# Mutating a minibinder against a nuclear transport factor 2 family protein

The target, a nuclear transport factor 2 family protein from Erythrobacteraceae or possibly one domain of it: MMSFRAKRIARDFIQALNDKDDDRAIEMLDHGITYVDSRGVTVVGRDHVAELIRRLSSISGHYVQTVEEISMRADEVLISAIVDASEKEFTGKVLIRVVLNSGKIAFYQSYRADVPLSMAMLLVPELARRGSEENGPANAVLD

The starting binder, 73 residues long: NPSLEELIEIGKKDLNSDSPDVIKLVKLLVEMGIVDVNEPDAEKQLKSVLSIAKSRGNQVILNLVEEAKKAKQ

Structure prediction before any mutation:
């Protein structure tokens, strides 16, 4: 029951992003959310990630993540998706890890191999933190 | 790792322009951290952001960078 709800919440969040429904996506965020991009750059806090979401939506063109597979590993939702984007630099397979806190998204990490650009640095360079290595909930707390 | 001067030359070649505006753009991308000179793939980072700028117009990137500069002040 808990794993079904967690997978549904993560899928609904991706759908809100695909729909450019910023208000819905932002409502699903935990106050202390950590976002980690494929370069290991982080954005921390609901208001900061909300700004990332708004800027992603304001870029013209499309950015659509189609879920291929969704599963649970311990308390993490693991997602395999294919991104179709106007920018070729963002197109391709992505692996996503999501952790929830009280039904809200508290950790969201996107990973793809061989990506040269940090989404966080591109969209919100003033709010982004260059983490050291890949961050998880434990690593983010201990930094 | 490429130096800032090498990245400027790459940017001039990629945009086919010797304009001082290209120099300012590359410097700004590095200053804001969009292109990380401490990474071995800084050249690829630069080419990728310039590819986005060409396809969507330089104005999108410039607007994002200008908003970031305002926030830093």
């Amino acid at each position: 029951m808990m794993s079904f709800r967690a997978k549904r919440i993560a899928r609904d969040f991706i759908q809100a992003l695909n729909d450019k429904d910023d208000d819905r996506a932002i409502e699903m965020l935990d106050h202390g959310i950590t976002y980690v991009d494929s370069r290991g750059v982080t954005v921390v806090g609901r208001d900061h990630v909300a700004e990332l979401i708004r800027r992603l939506s304001s870029i013209s063109g499309h950015y659509v993540q189609t879920v291929e597979e969704i599963s649970m590993r311990a308390d993490e939702v693991l997602i395999s998706a294919i991104v179709d984007a106007s920018e070729k630099e963002f197109t391709g397979k992505v692996l996503i890890r999501v952790v929830l806190n009280s039904g809200k998204i508290a950790f969201y990490q996107s990973y793809r191999a061989d990506v040269p650009l940090s989404m966080a640095m591109l969209l919100v360079p003033e709010l982004a933190r260059r983490g050291s290595e890949e961050n998880g909930p434990a690593n983010a707390v201990l930094d | 790792n490429p130096s800032l001067e090498e990245l400027i030359e790459i940017g001039k070649k990629d945009l086919n322009s010797d304009s001082p505006d290209v120099i300012k753009l590359v410097k700004l991308l590095v200053e804001m951290g969009i292109v990380d000179v401490n990474e071995p793939d800084a050249e690829k980072q630069l080419k990728s952001v310039l590819s986005i700028a060409k396809s969507r117009g330089n104005q999108v990137i410039l607007n994002l960078v200008e908003e970031a500069k305002k926030a830093k002040q």

The site mixes charged target residues (Arg39, Arg55, Glu87, Glu89, Glu126, Arg130) with nonpolar ones (Ile59, Phe90, Pro116, Leu117, Pro125). The binder meets it with helices 3 and 4 and the loop before helix 3.

Every structure and outcome here is computed, and none is measured. Each design is built from, and compared with, the best so far, called the working design.

## Design 1

What happens on mutating binder Ile52 to Glu, in helix 3?

Result: The mutation is predicted to impair binding. Ile52 rests against target Glu87, Glu89 and Phe90, whereas the mutant has no reliable placement on the target. Glutamate probably both spoils the nonpolar contact and repels the neighbouring acids.

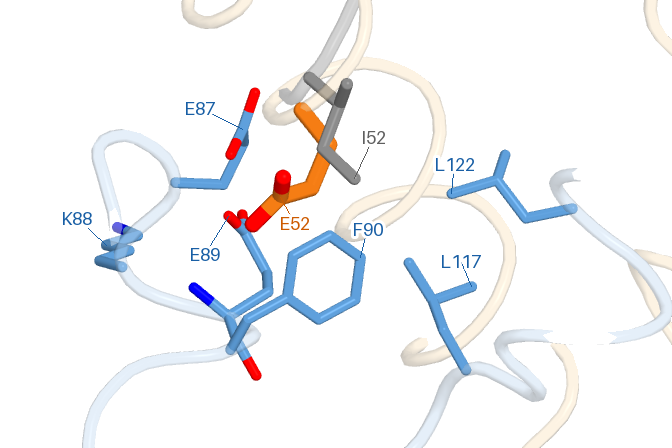
Ile52 to Glu overlaid on the earlier pose near target Glu87, Glu89 and Phe90, with the old side chain gray, the new one orange and target residues blue. These views use one predicted model apiece and draw its polar contacts as dashes; the text follows the consensus of the predictions, so the two can differ.

## Design 2

How does the binder's loop respond to Gly33 to Trp?

Result: The modelled interaction gets weaker. The backbone of Gly33 hydrogen-bonds to target Arg130, and with tryptophan the binder's position becomes uncertain. The loop may need a backbone shape that only glycine adopts easily.

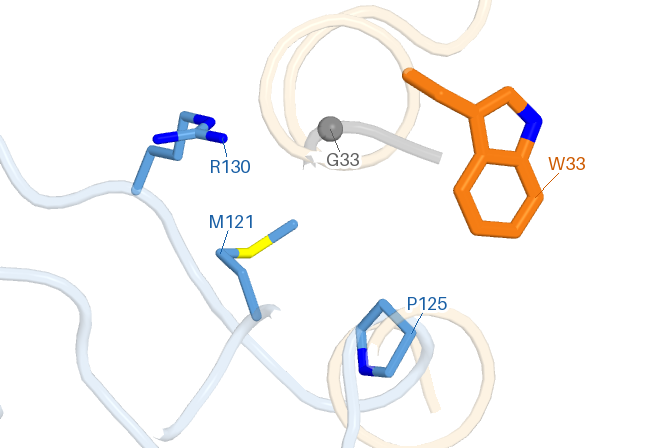
Gly33 to Trp overlaid on the earlier pose near target Met121, Pro125 and Arg130.

## Design 3

What follows from binder Asp41 to Glu in the loop, with Leu64 to Val in helix 4?

Result: Together they are predicted to impair binding. Asp41 forms a salt bridge with target Arg39 and Leu64 lies against target Arg55, but no dependable complex emerges for the mutant. Both mutations keep the chemistry and alter the reach, and either could be responsible.

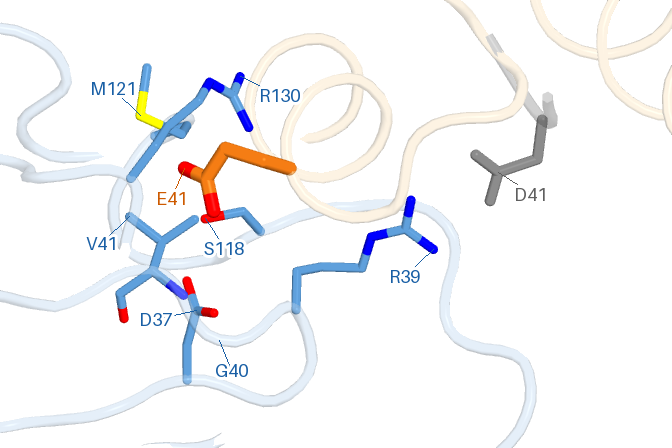
Asp41 to Glu overlaid on the earlier pose near target Asp37, Arg39 and Ser118.

## Design 4

How does the binder fare with Arg56 to Tyr in helix 3 and Leu64 to His?

Result: Predicted binding is about the same, but in a different pose. Arg56 originally hydrogen-bonds to target Ser60, pairs with Glu87 and touches Ile59. Tyr56 instead contacts target Leu78 and Leu95 and hydrogen-bonds to the backbone of Ile79 and Ile96. His64 trades target Arg55 for Lys93, Leu95, Tyr111 and Ala113. The tie therefore says little about the original site, and neither mutation is kept.

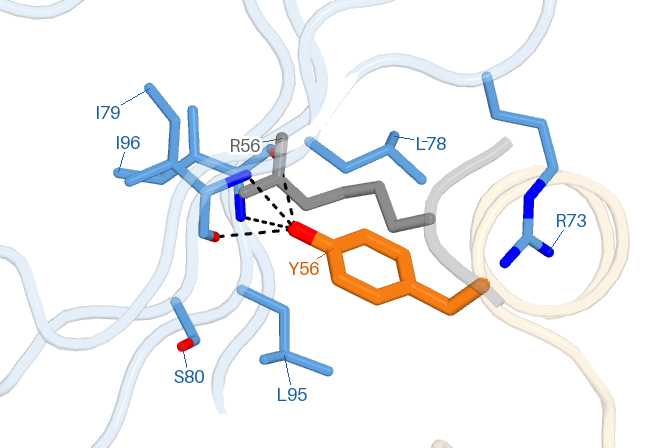
Arg56 to Tyr, with the old binder overlaid on the new pose, near target Leu78, Ile79, Leu95 and Ile96.

## Design 5

What about binder Arg56 to Gln, with Ala71 to Glu in helix 4?

Result: The modelled interaction weakens, and the pose is no longer trustworthy. Glutamine cannot reproduce the salt bridge to target Glu87, while Glu71 puts an acid where alanine touches target Glu126. Either could explain the loss.

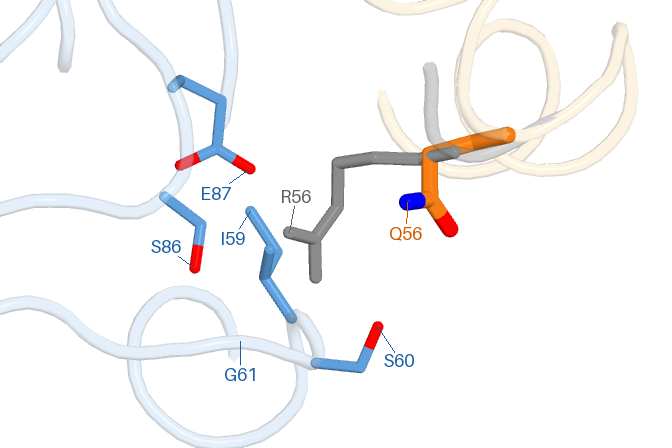
Arg56 to Gln overlaid on the earlier pose near target Ile59, Ser60 and Glu87.

## Design 6

What is the effect of binder Gln45 to Leu, in helix 3?

Result: This is predicted to impair binding. Gln45 sits against target Pro116, which might seem to suit leucine, yet the mutant finds no convincing pose. The polar amide or its shape may matter.

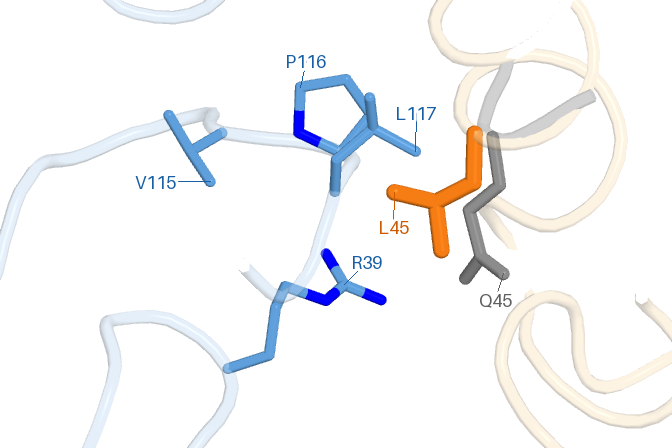
Gln45 to Leu overlaid on the earlier pose near target Arg39, Pro116 and Leu117.

## Design 7

What comes of binder Asp36 to Ser in the loop, with Lys44 to Gln in helix 3?

Result: The pair gives a weaker modelled interaction, with no reliable pose. Serine gives up the charge that pairs Asp36 with target Arg130, and glutamine replaces a lysine lying on target Pro116. The lost salt bridge is a plausible cause, but it is not tested alone.

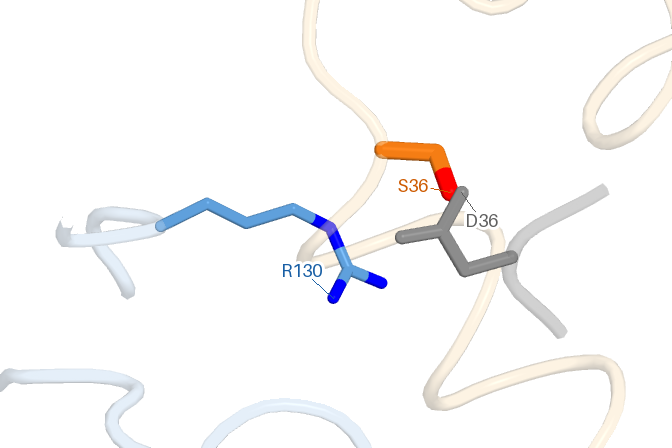
Asp36 to Ser overlaid on the earlier pose near target Arg130.

## Design 8

How do binder Ile34 to Met in the loop and Ser48 to Ile in helix 3 affect the complex?

Result: They are predicted to impair binding, leaving the pose in doubt. Ile34 only grazes target Met121, Pro125 and Arg130, while Ser48 contacts target Leu117. A branched side chain at 48 may crowd that leucine, although the methionine could also be responsible.

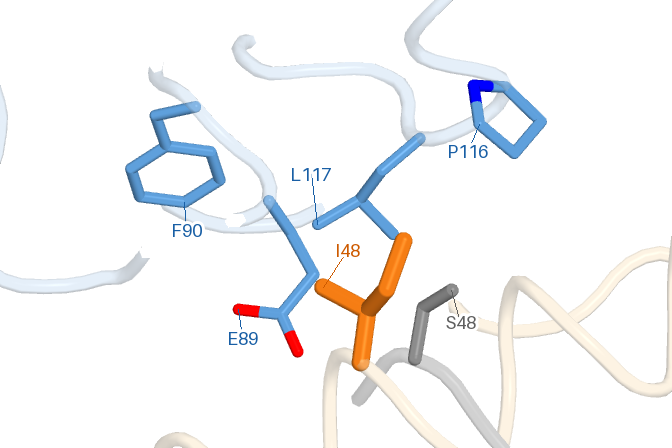
Ser48 to Ile near target Glu89, Phe90, Pro116 and Leu117.

## Design 9

What happens with binder Lys44 to Ala, plus Lys70 to Arg in helix 4?

Result: The modelled interaction gets much stronger, and this becomes the working design. Ala44 keeps the contact with target Pro116, and position 70 makes no lasting target contact with either residue. A small, helix-favouring alanine may let helix 3 settle against the proline, but the contacts do not show which mutation earns the gain.

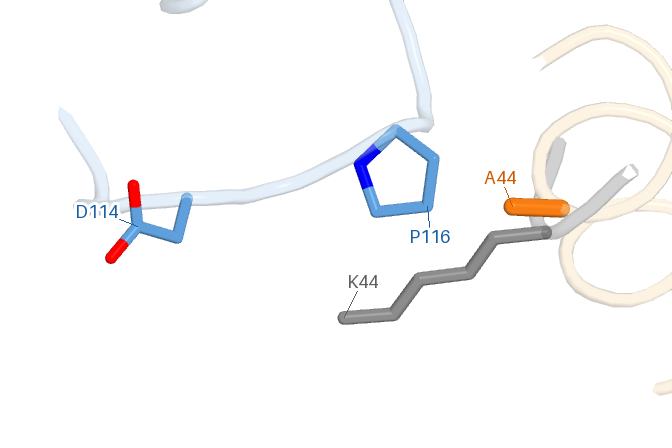
Lys44 to Ala near target Asp114 and Pro116.

## Design 10

What does binder Gln45 to Tyr do?

Result: It is predicted to impair binding severely. Gln45 now only brushes target Arg39 and Pro116, yet tyrosine leaves the binder without a dependable placement. Like leucine, it lacks the amide and is more hydrophobic, suggesting that this position wants a slender polar group.

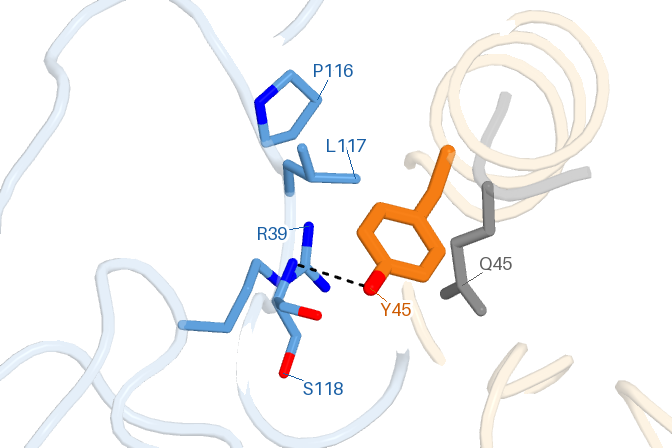
Gln45 to Tyr near target Arg39, Pro116 and Leu117.

## Design 11

How does the binder respond to Glu39 to Arg in the loop, with Ser48 to Tyr?

Result: The modelled interaction becomes far weaker, and no credible pose remains. Binder Glu39 has no steady contact, but arginine there could repel target Arg39. Ser48 lightly touches target Glu89, Pro116 and Leu117, where a ring may not fit. The two effects cannot be separated.

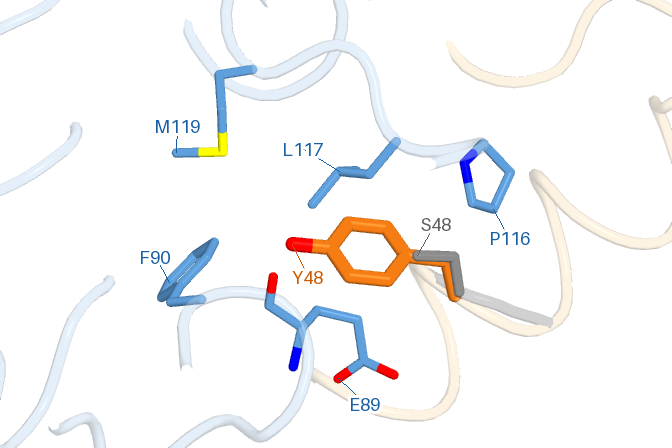
Ser48 to Tyr overlaid on the earlier pose near target Glu89, Pro116 and Leu117.

## Design 12

What follows from Asn1 to Gly at the binder's terminus, with Ala53 to Val in helix 3?

Result: This combination is predicted to impair binding greatly. Neither position holds a target contact before or after. Elsewhere, however, binder Ile61 loses touch with target Ile59, and binder Ala71 with target Glu126, so the effect appears indirect.

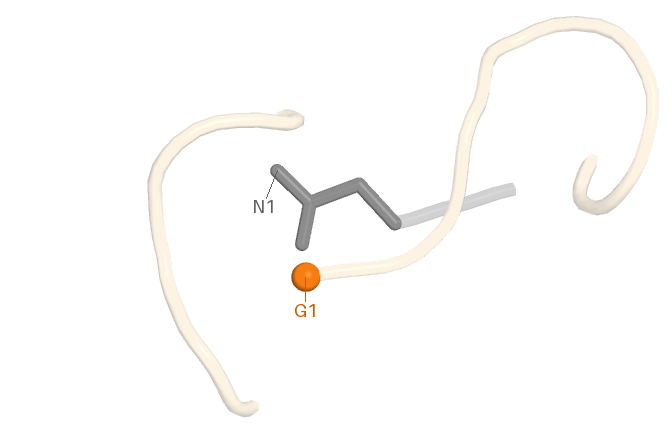
Asn1 to Gly, with no target residue close enough to draw.

## Design 13

And binder Asn1 to Gly on its own?

Result: The modelled interaction gets stronger, so Gly1 joins the working design. It makes no steady contact itself, and why binder Ser48 and Val49 now settle against target Leu117 is unexplained. The comparison implicates Val53 in the previous loss, perhaps because valine suits a helix less well than alanine or disturbs the binder's own packing.

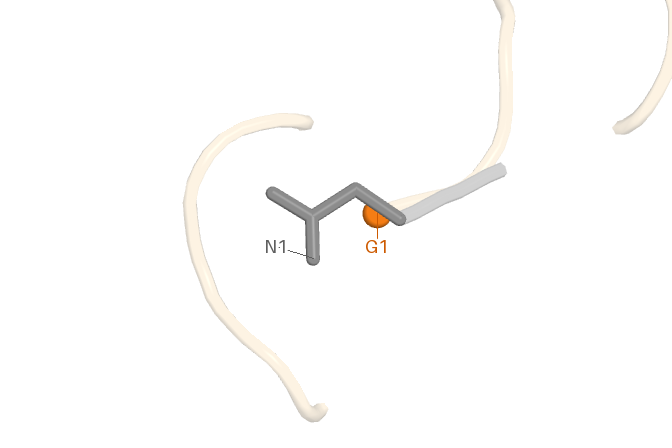
Asn1 to Gly, with no target residue within drawing range.

## Design 14

What is the effect of binder Ala44 to Phe?

Result: A much weaker interaction is predicted. Alanine rests on target Pro116, while the phenylalanine mutant cannot be placed with confidence. Flexible lysine can occupy this position, but a rigid ring probably has too little room.

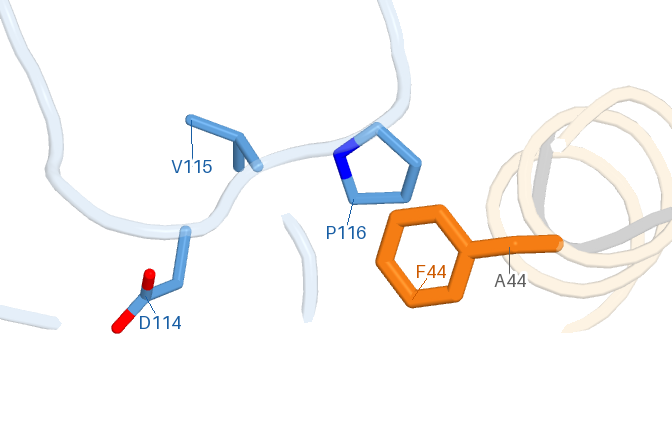
Ala44 to Phe overlaid on the earlier pose near target Asp114, Val115 and Pro116.

## Design 15

What comes of binder Ile34 to Tyr, with Glu67 to Gln in helix 4?

Result: The mutations are predicted to impair binding sharply, and the pose becomes unreliable. Ile34 now nestles against target Leu122 and Pro125, a nonpolar patch that tyrosine may overfill. Gln67 removes a charge close to target Glu51, which looks helpful, but its own effect cannot be read from this pair.

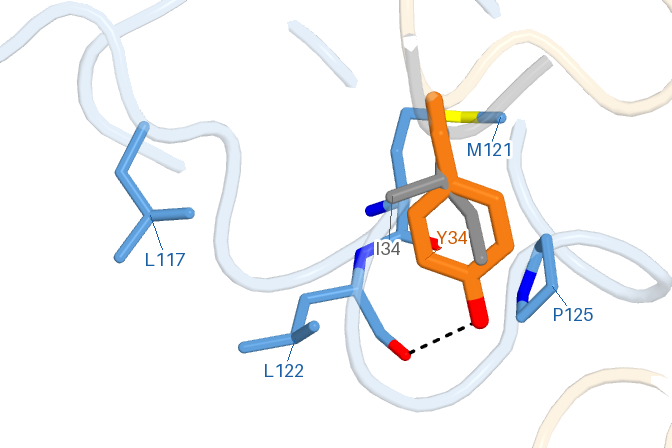
Ile34 to Tyr near target Met121, Leu122 and Pro125.

## Design 16

How does the binder fare with Glu39 to Asp, plus Asn58 to Leu in helix 4?

Result: The pair is predicted to improve binding, and both enter the working design. Where binder Glu39 just grazes target Arg39, the shorter aspartate forms a salt bridge. Position 58 has no steady target contact either way. Binder Asp41 also gains contact with target Pro116, while Gln45 hydrogen-bonds to that proline's backbone and touches target Leu117. The loop may be better seated, though Leu58 could contribute indirectly.

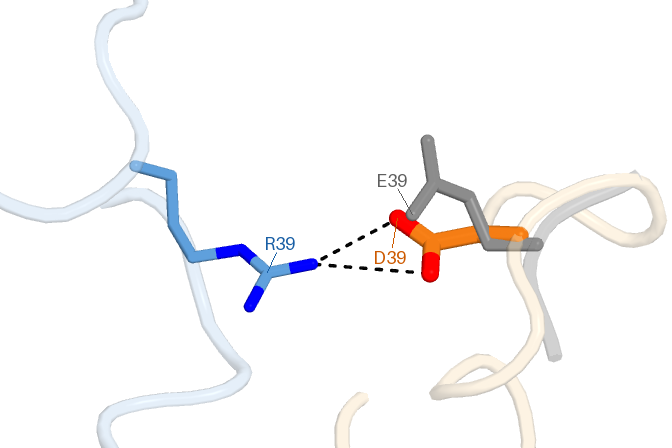
Glu39 to Asp near target Arg39.

## Design 17

What happens with binder Asp39 to Thr and Glu67 to His?

Result: The modelled interaction is essentially unchanged, and the working design stays. Thr39 loses the salt bridge to target Arg39, and binder Asp41 slips off target Pro116. Glu67 pairs with target Arg55 but lies near the like-charged Glu51, whereas histidine only skims both. Relief of that repulsion may offset the losses, or these salt bridges may be worth little.

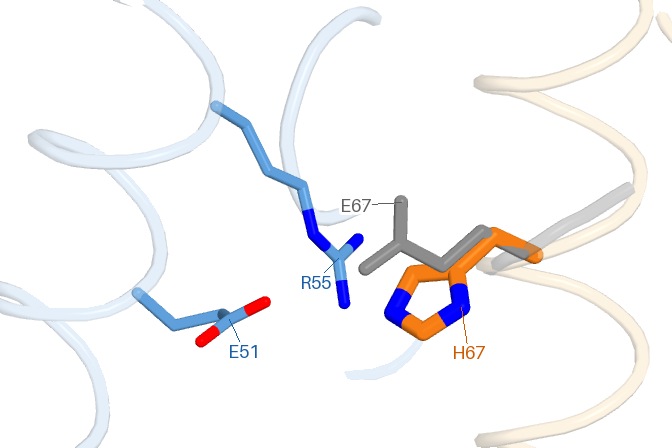
Glu67 to His near target Glu51 and Arg55.

## Design 18

What do binder Lys47 to Arg and Ser51 to Thr do in helix 3?

Result: Predicted binding holds about level, so neither is kept. Position 47 has no lasting target contact with either residue. Thr51 preserves serine's hydrogen bond to target Glu89 and adds some packing against it, suggesting that either hydroxyl serves.

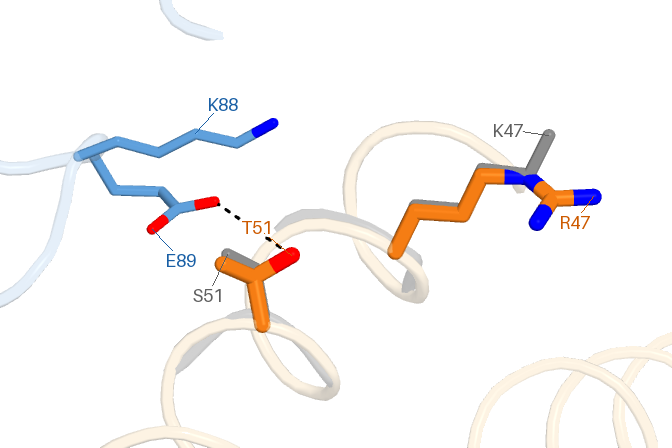
Ser51 to Thr and Lys47 to Arg near target Lys88 and Glu89.

## The final design

Design 16 is the best overall, carrying Asn1 to Gly, Glu39 to Asp, Lys44 to Ala, Asn58 to Leu and Lys70 to Arg. Its pose is confidently modelled, and its predicted binding is far stronger than that of the starting binder.

Its sequence: GPSLEELIEIGKKDLNSDSPDVIKLVKLLVEMGIVDVNDPDAEAQLKSVLSIAKSRGLQVILNLVEEAKRAKQ

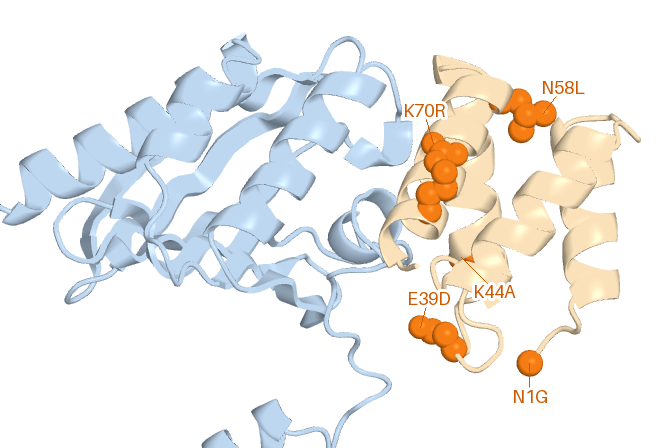
The final complex, with the target pale blue, the binder pale orange and side chains that differ from the start as orange spheres.

## What this target wants

The predictions favor a close fit of helix 3 against target Pro116 and Leu117, with small Ala44 and Ser48, polar Gln45 and nonpolar Val49 on the binder. Further along, they favor hydrophobic Ile52 against target Phe90 and a hydroxyl at binder position 51 for target Glu89. Binder Ser55 hydrogen-bonds to target Glu87, and Arg56 to the backbone of target Ile59.

On the flanks, the favored design lays aliphatic Ile34 against target Leu122 and Pro125, and Leu64 against target Arg55, Ile59 and Leu122. Binder Asp39 and Asp41 meet target Arg39, although the salt bridge from Asp39 appears dispensable when position 67 also changes.

The predictions argue against an acid at binder position 52, leucine or tyrosine at 45, large rings at 33 and 44, and valine at 53. Bulk at 34 or 48, a positive charge at 39 and an acid at 71 are also suspect, but that evidence comes only from paired mutations.